Computed Variants of a Nanobody against a VOC Family Protein from a Chloroflexota Bacterium

The target was a VOC family protein from a Chloroflexota bacterium, possibly one domain of a longer chain: MVLQLAKAGMDVAIVVTDAERMVGFYRDTLGLTFQRSRQTGPGGTMHLLECGDSLLKLLDPPEPPPHRHARGGTRAQTGLRYLTIHVHNIDELVARCEAAGCHFPVPLRDSTGEGRYCQIEDPEGNVVQLQQLD
The binder was a nanobody of 120 residues, whose starting sequence was: QVQLQESGGGSVQAGGSLRLSCVASGSISPKNSFDWYRQAPGKQRELVAGIFRGGLAFYGDFVKGRFTISRDNAKNTVYLQMDSLKPEDTAVYYCAAKVRLSPTASGRYWGHGTQVTVSS

Structure prediction before any mutation:
């Protein structure tokens, strides 16, 4: 018996230190839909943004954890290093990210047969790959 | 030091309205988000609403459009407009502020609370 999905997406949580700035990037720069916020415990809040059937969860704990991830893209440390969002409007998104001053660990590449992609950093240094096959 | 002072609580009949205010003083202003929480007897404290510095508001599920949070940065004041009140809204309402204490730490400061009582 293999995995039987109840929905066609995977939810991802990112622990943040600046929830307003992180919500602003994903909602306003990338255009994800802000769904709602909910309590995760005394003083903790999770902000939910829709990415198709997936949720991006920005977890704002009452106290930041003692350890922070390394910036420096996918070569900085092991573990989960980036998310990929498949899009139809990569040129618009690149322009918006450039106007917002985002760092591009991988600039937009145009690969015949594999589509186009780039990697950007969110305000807290997490890597997002944008990819367009069409 | 951060000081939060709630006001505007009281008794009201079901279906009525109240407007809560929270005035912040100390080193809180414009770098902070504000929240309203409430706690009914025997229950855990729960999120009512929050508002970011830039004005984006968010609400607990039970609010269902009945409450509106807003802020006046010039006065370091956050408001909670509560309409269509129900007896289950009876609780002590607390203002809270999230303050960045260092690049790696933040704190949440709480007011003393204001009682809201909604009669059937």
């Amino acid at each position: 018996m293999v995995l039987q999905l109840a929905k066609a997406g995977m939810d991802v949580a990112i622990v943040v230190t600046d929830a307003e700035r992180m919500v602003g990037f994903y909602r306003d720069t990338l255009g994800l839909t802000f769904q709602r916020s909910r309590q995760t415990g005394p003083g903790g809040t999770m902000h939910l943004l829709e990415c198709g059937d997936s949720l991006l969860k920005l977890l704002d704990p009452p106290e930041p954890p003692p350890h922070r991830h390394a910036r420096g893209g996918t070569r900085a440390q092991t573990g989960l290093r980036y998310l990929t969002i498949h899009v139809h409007n990569i040129d618009e998104l690149v322009a918006r990210c450039e106007a917002a001053g985002c760092h591009f660990p991988v600039p937009l590449r145009d690969s015949t047969g594999e589509g186009r992609y780039c990697q950007i950093e969110d305000p807290e240094g997490n890597v997002v790959q944008l990819q367009q096959l069409d | 030091q951060v000081q939060l002072q709630e006001s505007g609580g009281g008794s009201v009949q079901a279906g009525g309205s109240l407007r809560l205010s929270c005035v912040a003083s100390g080193s809180i202003s414009p770098k902070n988000s504000f929240d309203w929480y409430r706690q009914a007897p025997g229950k855990q404290r729960e999120l009512v609403a929050g508002i970011f510095r830039g004005g984006l508001a968010f609400y607990g599920d039970f609010v269902k459009g009945r409450f509106t949070i807003s802020r006046d940065n010039a006065k370091n004041t956050v408001y909670l407009q509560m309409d269509s009140l129900k007896p289950e809204d009876t609780a002590v309402y607390y203002c809270a502020a999230k303050v960045r204490l260092s690049p790696t730490a933040s704190g949440r400061y709480w007011g003393h609370g204001t009682q809201v009582t909604v009669s059937s």

Residues were numbered sequentially along each chain, so the nanobody numbers do not follow an antibody scheme. The rankings of binding reported here were derived from predicted structures, and neither the structures nor the outcomes were measured.

The site on the target combined a helical face (Ala19, Glu20, Val23, Arg27), a group of strand residues (Arg36 to Gly41, Gly44, Thr45, His47, Asp60) and nearby loops (Thr17, Asp18, Pro42, Gly43, Pro61, Pro62, Pro64, Arg68). It therefore offered greasy patches, exposed backbone and the acidic side chains of Glu20, Asp18 and Asp60. In the starting model, the binder's CDR2 lay against the helix and strands, with Phe52 and Phe58 packed there, while its CDR3 reached the loops, where Lys98 paired with target Asp60 and Arg100 with target Asp18.

1. The first variant carried three mutations: serine in place of Gly54 in CDR2, and leucine in place of Arg100 and arginine in place of Ser106, both in CDR3. Gly54 had made a backbone hydrogen bond to target Glu20, Arg100 had formed a salt bridge with target Asp18 and a hydrogen bond to the backbone of Thr17, and Ser106 had only approached target Pro64. Introducing the three mutations gave a predicted improvement in binding, and the variant became the working design. Ser54 kept the backbone bond, Leu100 packed against Asp18, and Arg106 formed a salt bridge with Asp60 and a hydrogen bond to the backbone of Pro61. The new charge pairing at Asp60 may have helped, but the three effects were not separated.

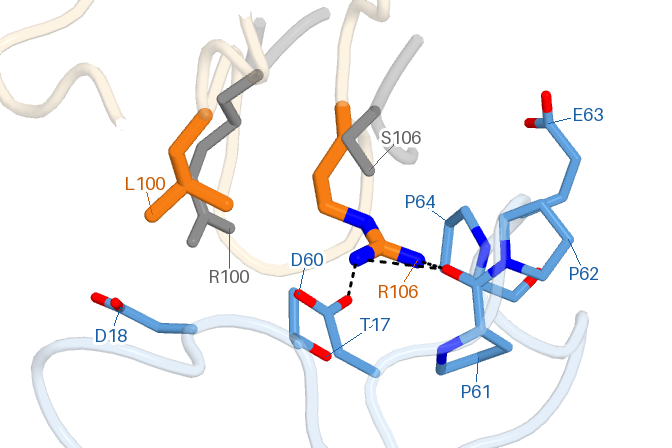
Close-up of arginine in place of Ser106 and leucine in place of Arg100, with the old side chains gray, the new ones orange and target residues including Asp18, Asp60 and Pro61 blue. Only one of the repeated predictions is pictured each time, with dashes for its possible hydrogen bonds; the description keeps to bonds found in a majority of the models.

2. The next variant placed tryptophan in place of Phe58, at the end of CDR2, where the phenylalanine had packed against target Phe34, Ser37 and His47. Computationally, the binder carrying this mutation bound favorably compared with the working design, and it was carried forward. Trp58 packed against target Ser37, Thr45 and His47. Elsewhere, binder Tyr37 gained a hydrogen bond to the backbone of target Gly43 and Trp110 packed against that glycine, although Leu56 lost its packing on target Arg27. The larger aromatic surface of tryptophan probably suited this strand patch.

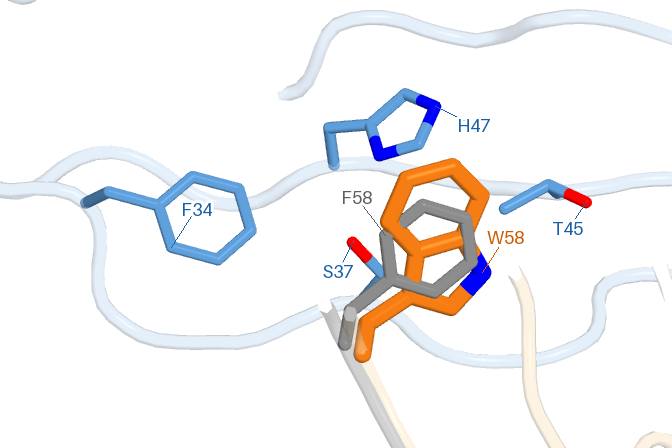
Close-up of tryptophan in place of Phe58, with target Phe34, Ser37, Thr45 and His47.

3. Asparagine was then tested in place of Leu56 in CDR2. In the working design this leucine had only loose contact with target Val23, Arg27 and Phe34. Given the mutation, the variant was expected to fall far short of the working design in binding the target, and it was not retained. Asn56 was left near Arg27 alone. A polar side chain was probably a poor substitute for a greasy one beside Val23 and Phe34, though such slight contacts do not account for so large a predicted loss.

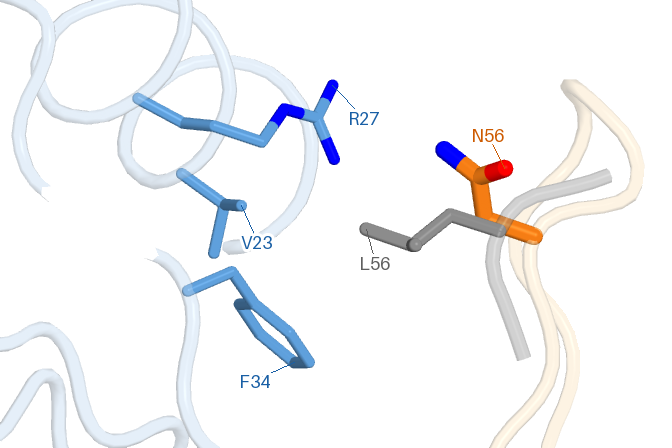
Close-up of asparagine in place of Leu56, with target Val23, Arg27 and Phe34.

4. In CDR3, tyrosine was introduced in place of Arg108, whose side chain had packed against target Gly43 and hydrogen-bonded to its backbone. Introducing this mutation gave a predicted improvement in binding, and the variant became the working design. Tyr108 packed against both Gly43 and Pro62 of the target. Binder Leu56 regained its packing on Arg27, whereas Trp110 lost its contact with Gly43. The likely benefit was an aromatic ring set against a proline, in exchange for a charge that had no acidic partner in the model.

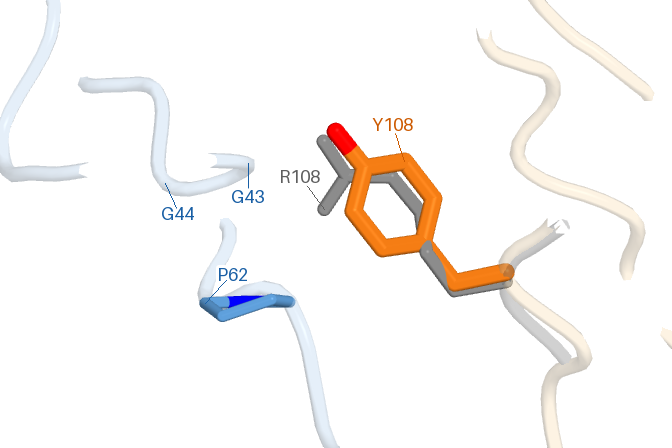
Close-up of tyrosine in place of Arg108, with target Gly43, Gly44 and Pro62.

5. Three CDR3 mutations were combined next: glutamate in place of Lys98, tyrosine in place of Leu100 and histidine in place of Tyr108. Lys98 had formed a salt bridge with target Asp60 and hydrogen bonds to the backbone of Asp60 and Gly43; Leu100 had packed against Asp18, and Tyr108 against Gly43 and Pro62. Computationally, the binder carrying these mutations bound far less favorably than the working design, which was kept. Glu98 now lay close to Asp60, Tyr100 had only slight contact with Thr17, and His108 hydrogen-bonded to Glu63 and to the backbone of Pro62. Repulsion between the two acids at position 98 was a plausible cause, but the variant did not isolate it.

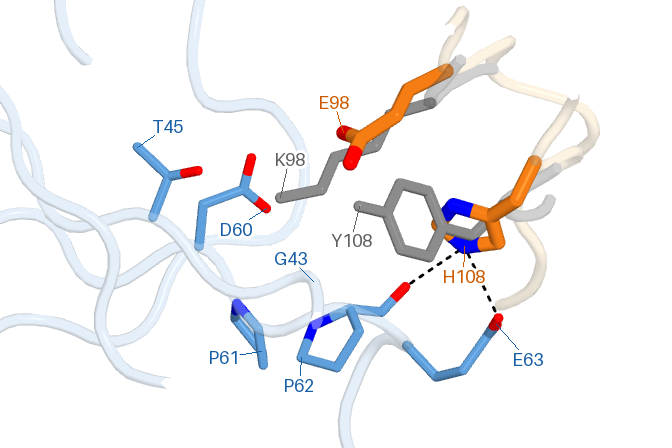
Close-up of glutamate in place of Lys98 and histidine in place of Tyr108, with target residues including Gly43, Asp60, Pro62 and Glu63.

6. The following variant carried valine in place of Trp58 and glycine in place of Tyr59, both in CDR2, together with phenylalanine in place of Tyr108 in CDR3. Trp58 had packed against target Ser37 and His47, Tyr59 had lain loosely near Ser37, and Tyr108 had covered Gly43 and Pro62. Given these mutations, the variant was expected to fall far short of the working design in binding the target, and it was set aside. Val58 still touched Phe34, Ser37 and His47, and Gly59 formed a backbone hydrogen bond with Ser37, but Phe108 reached only Gly43. Binder Phe52 also lost its packing on His47, and Tyr37 its hydrogen bond to Gly43. Valine's smaller surface may have contributed; the shares of the three mutations remained unknown.

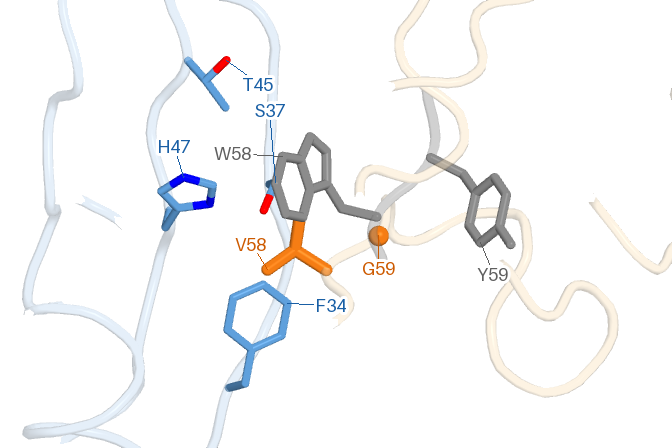
Close-up of valine in place of Trp58 and glycine in place of Tyr59, with target Phe34, Ser37, Thr45 and His47.

7. Methionine was tested in place of Phe52, the CDR2 residue that packed against target Ala19, Glu20, Val23 and His47. Introducing this mutation gave a large predicted decline in binding, and the working design stood. The modelled position of the variant was too uncertain for its contacts to be read. Since methionine is also hydrophobic, the result suggested that the flat aromatic ring mattered here, and not greasiness alone.

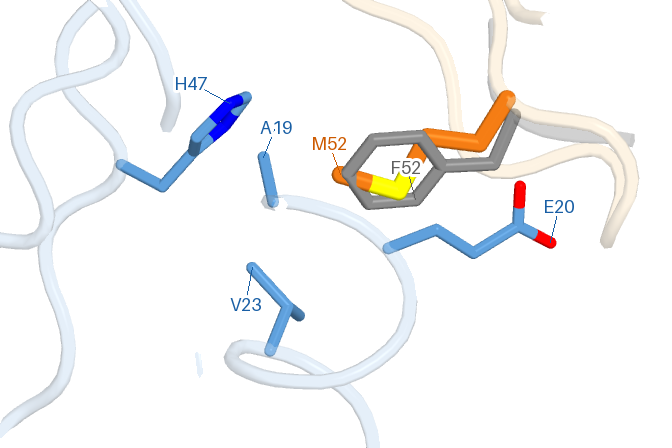
Close-up of methionine in place of Phe52, with target Ala19, Glu20, Val23 and His47.

8. Another triple variant had histidine in place of Ser54 in CDR2, and valine in place of Leu100 and lysine in place of Arg106 in CDR3. Ser54 had hydrogen-bonded to target Glu20, Leu100 had packed against Asp18, and Arg106 had paired with Asp60 while contacting Thr17 and Pro61. Computationally, the binder carrying these mutations bound comparably to the working design, which was left unchanged. His54 kept the bonds to Glu20 and packed against it, Val100 packed against Thr17 and Asp18, and Lys106 kept the salt bridge with Asp60. The replacements preserved the main chemistry, including the positive charge at 106, which probably explains the small net effect.

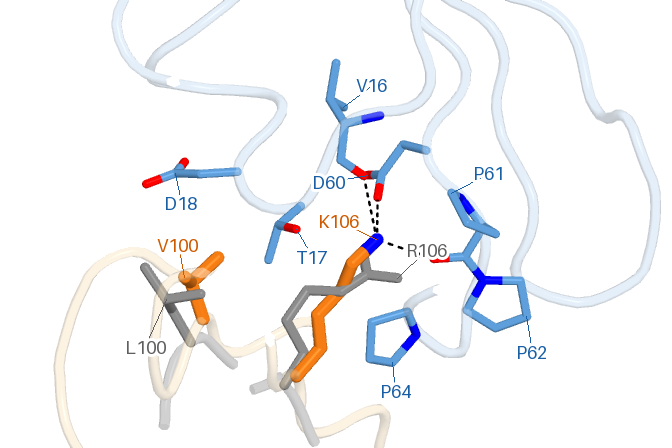
Close-up of lysine in place of Arg106 and valine in place of Leu100, with target residues including Thr17, Asp18, Asp60 and Pro61.

9. The next variant combined valine in place of Asp35 in CDR1 with isoleucine in place of Arg53 and glycine in place of Leu56, both in CDR2. Asp35 had come only near target Thr45, Arg53 had made a backbone hydrogen bond to Glu20, and Leu56 had packed against Arg27. Given these mutations, the variant was expected to fall far short of the working design in binding the target, and it was not adopted. No reliable placement emerged for it, so no new contacts could be described. Glycine removed the greasy side chain at 56, a possible factor, but the mutations were not tested apart.

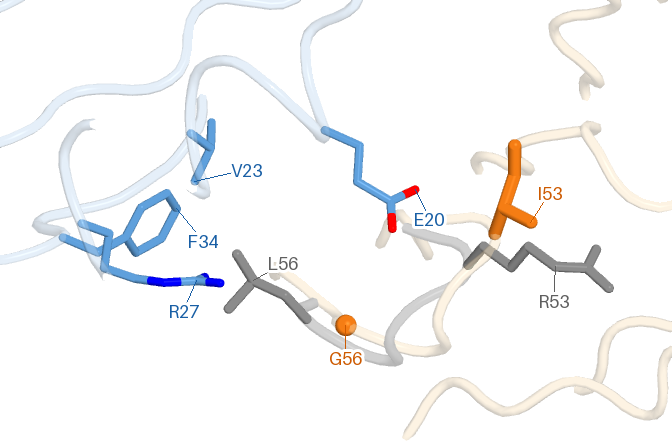
Close-up of isoleucine in place of Arg53 and glycine in place of Leu56, with target Glu20, Val23, Arg27 and Phe34.

10. Arginine was then introduced alone in place of Ser54, which had hydrogen-bonded to target Glu20 through both its backbone and its side chain. Introducing this mutation gave no clear predicted shift in binding, and the working design was retained. Arg54 kept the backbone bond, packed against Glu20 and formed a salt bridge with it. The contacts do not show why this added charge pairing brought no predicted gain.

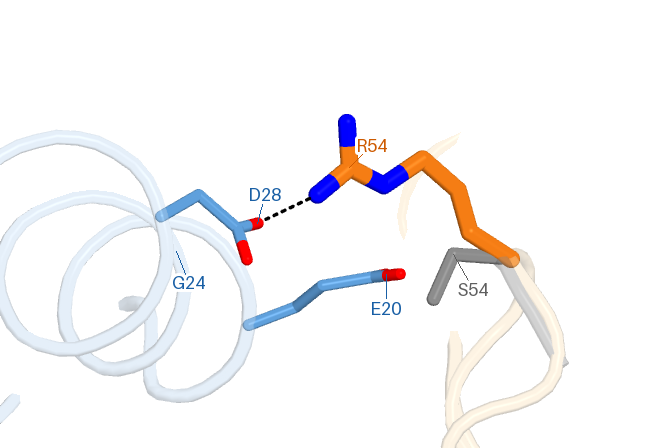
Close-up of arginine in place of Ser54, with target Glu20, Gly24 and Asp28.

11. Position 56 was revisited with isoleucine in place of Leu56, which had packed against target Arg27. Computationally, the binder carrying this mutation bound unfavorably compared with the working design, and it was not carried forward. Ile56 packed against the same arginine, so the contacts do not explain the decline. Because the two side chains match in size and greasiness, their different shape was the likeliest cause.

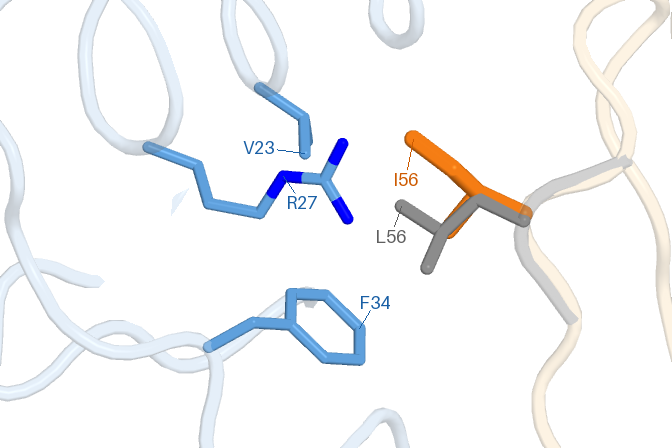
Close-up of isoleucine in place of Leu56, with target Val23, Arg27 and Phe34.

12. In CDR3, asparagine was placed in place of Tyr108, which had packed against target Gly43 and Pro62. Given this mutation, the variant was expected to surpass the working design in binding the target, and it replaced that design. The side chain of Asn108 hydrogen-bonded to the backbone of Pro62. Nearby, binder Trp110 packed against Pro42 and Gly43, and Arg45 also packed against Pro42. A smaller, polar side chain may have satisfied the exposed backbone while leaving the aromatic packing to Trp110.

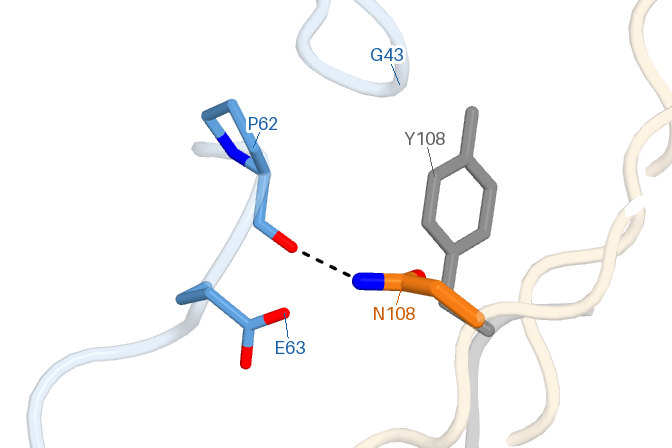
Close-up of asparagine in place of Tyr108, with target Gly43, Pro62 and Glu63.

13. Serine was tested in place of Asn32 in CDR1, a residue that had come only near target Glu20. Introducing this mutation gave a predicted decline in binding, and the working design was kept. Ser32 had no steady contact with the target. Arg106 gained a hydrogen bond to the backbone of Pro62, while Arg45 lost its packing on Pro42. Serine's shorter side chain may simply have fallen short of Glu20, but the contacts explain the decline only weakly.

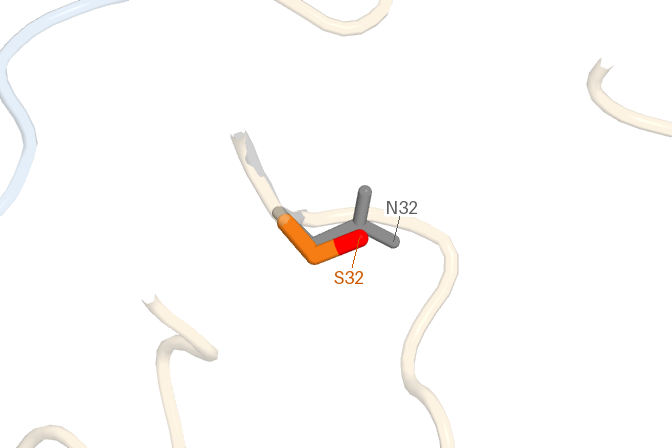
Close-up of serine in place of Asn32, with no target residue close enough to be drawn.

14. Leucine was next introduced in place of Lys98 in CDR3. The lysine had formed a salt bridge with target Asp60, hydrogen bonds to Thr45 and to the backbone of Gly43, and packing against Gly43 and Asp60. Computationally, the binder carrying this mutation bound far less favorably than the working design, which remained in place. The variant had no dependable modelled pose. Leucine can supply neither the charge nor the hydrogen bonds of lysine, which offers a likely reason.

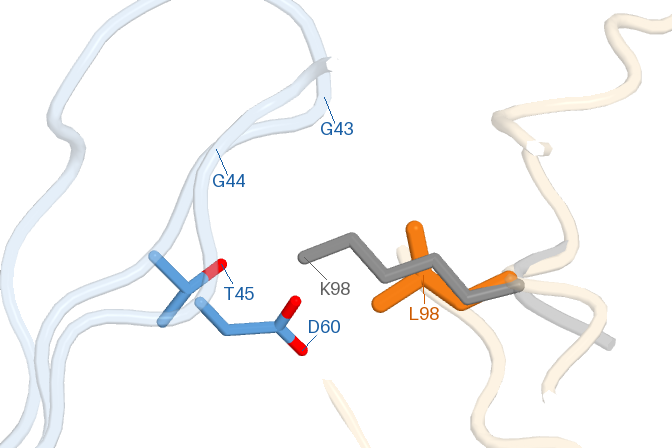
Close-up of leucine in place of Lys98, with the variant laid onto the earlier design's pose and target Gly43, Gly44, Thr45 and Asp60 shown.

15. A further variant joined asparagine in place of Phe52 and tyrosine in place of Trp58, both in CDR2, with alanine in place of Lys98 in CDR3. Phe52 had packed against the target's helix and His47, Trp58 against Ser37, Thr45 and His47, and Lys98 had held Asp60, Thr45 and Gly43. Given these mutations, the variant was expected to fall far short of the working design in binding the target, and it was rejected. Its pose was again too uncertain to interpret. Greasy surface and a positive charge were lost together, which fits the outcome without assigning it to any one mutation.

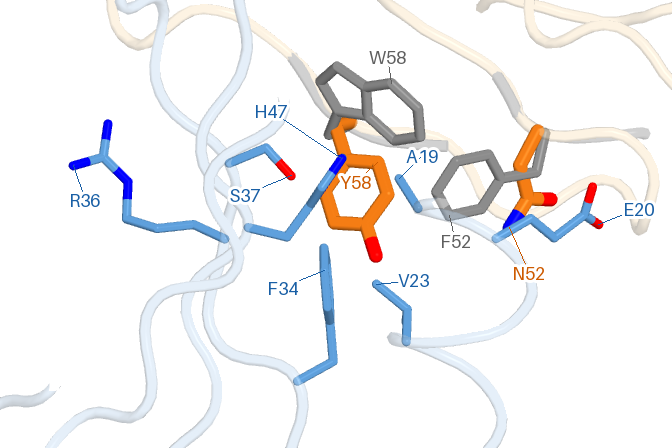
Close-up of asparagine in place of Phe52 and tyrosine in place of Trp58, with the variant laid onto the earlier design's pose and target residues including Ala19, Glu20, Val23, Ser37 and His47 shown.

The overall best design was the variant of paragraph 12, with Ser54, Trp58, Leu100, Arg106 and Asn108, and it was predicted to bind far better than the starting nanobody: QVQLQESGGGSVQAGGSLRLSCVASGSISPKNSFDWYRQAPGKQRELVAGIFRSGLAWYGDFVKGRFTISRDNAKNTVYLQMDSLKPEDTAVYYCAAKVLLSPTARGNYWGHGTQVTVSS

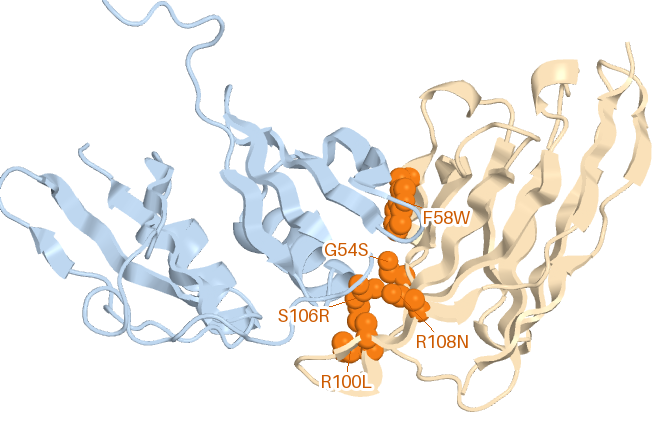
The whole final complex, with the target pale blue, the binder pale orange and the side chains that differ from the start shown as orange spheres.

Taken together, the predictions favored a binder that met this target with two aromatic anchors in CDR2 and positive charge in CDR3. At position 52, phenylalanine was preferred against the helix and His47; methionine alone was costly. At 58, tryptophan surpassed phenylalanine, while valine and tyrosine appeared only in combinations that did poorly. At 56, leucine was favored over asparagine and isoleucine, although its contacts with the target were too modest to show why.

In CDR3, lysine at 98 seemed central, since it served Asp60, Thr45 and Gly43 at once. Leucine alone was heavily penalized there, and glutamate and alanine featured in variants that fared no better. At 106, arginine or lysine could pair with Asp60, and at 100 a small greasy residue, leucine or valine, appeared acceptable; both readings rest on combined mutations. At 108, tyrosine improved on arginine and asparagine improved on tyrosine, which favored a compact polar side chain near the backbone of Pro62. Position 54 was tolerant, with serine and arginine predicted to be nearly equal and histidine acceptable in combination, while asparagine at 32 was better kept. The predictions advise against removing the positive charge facing Asp60, against placing an acid there, and against trimming or replacing the aromatic surface of CDR2.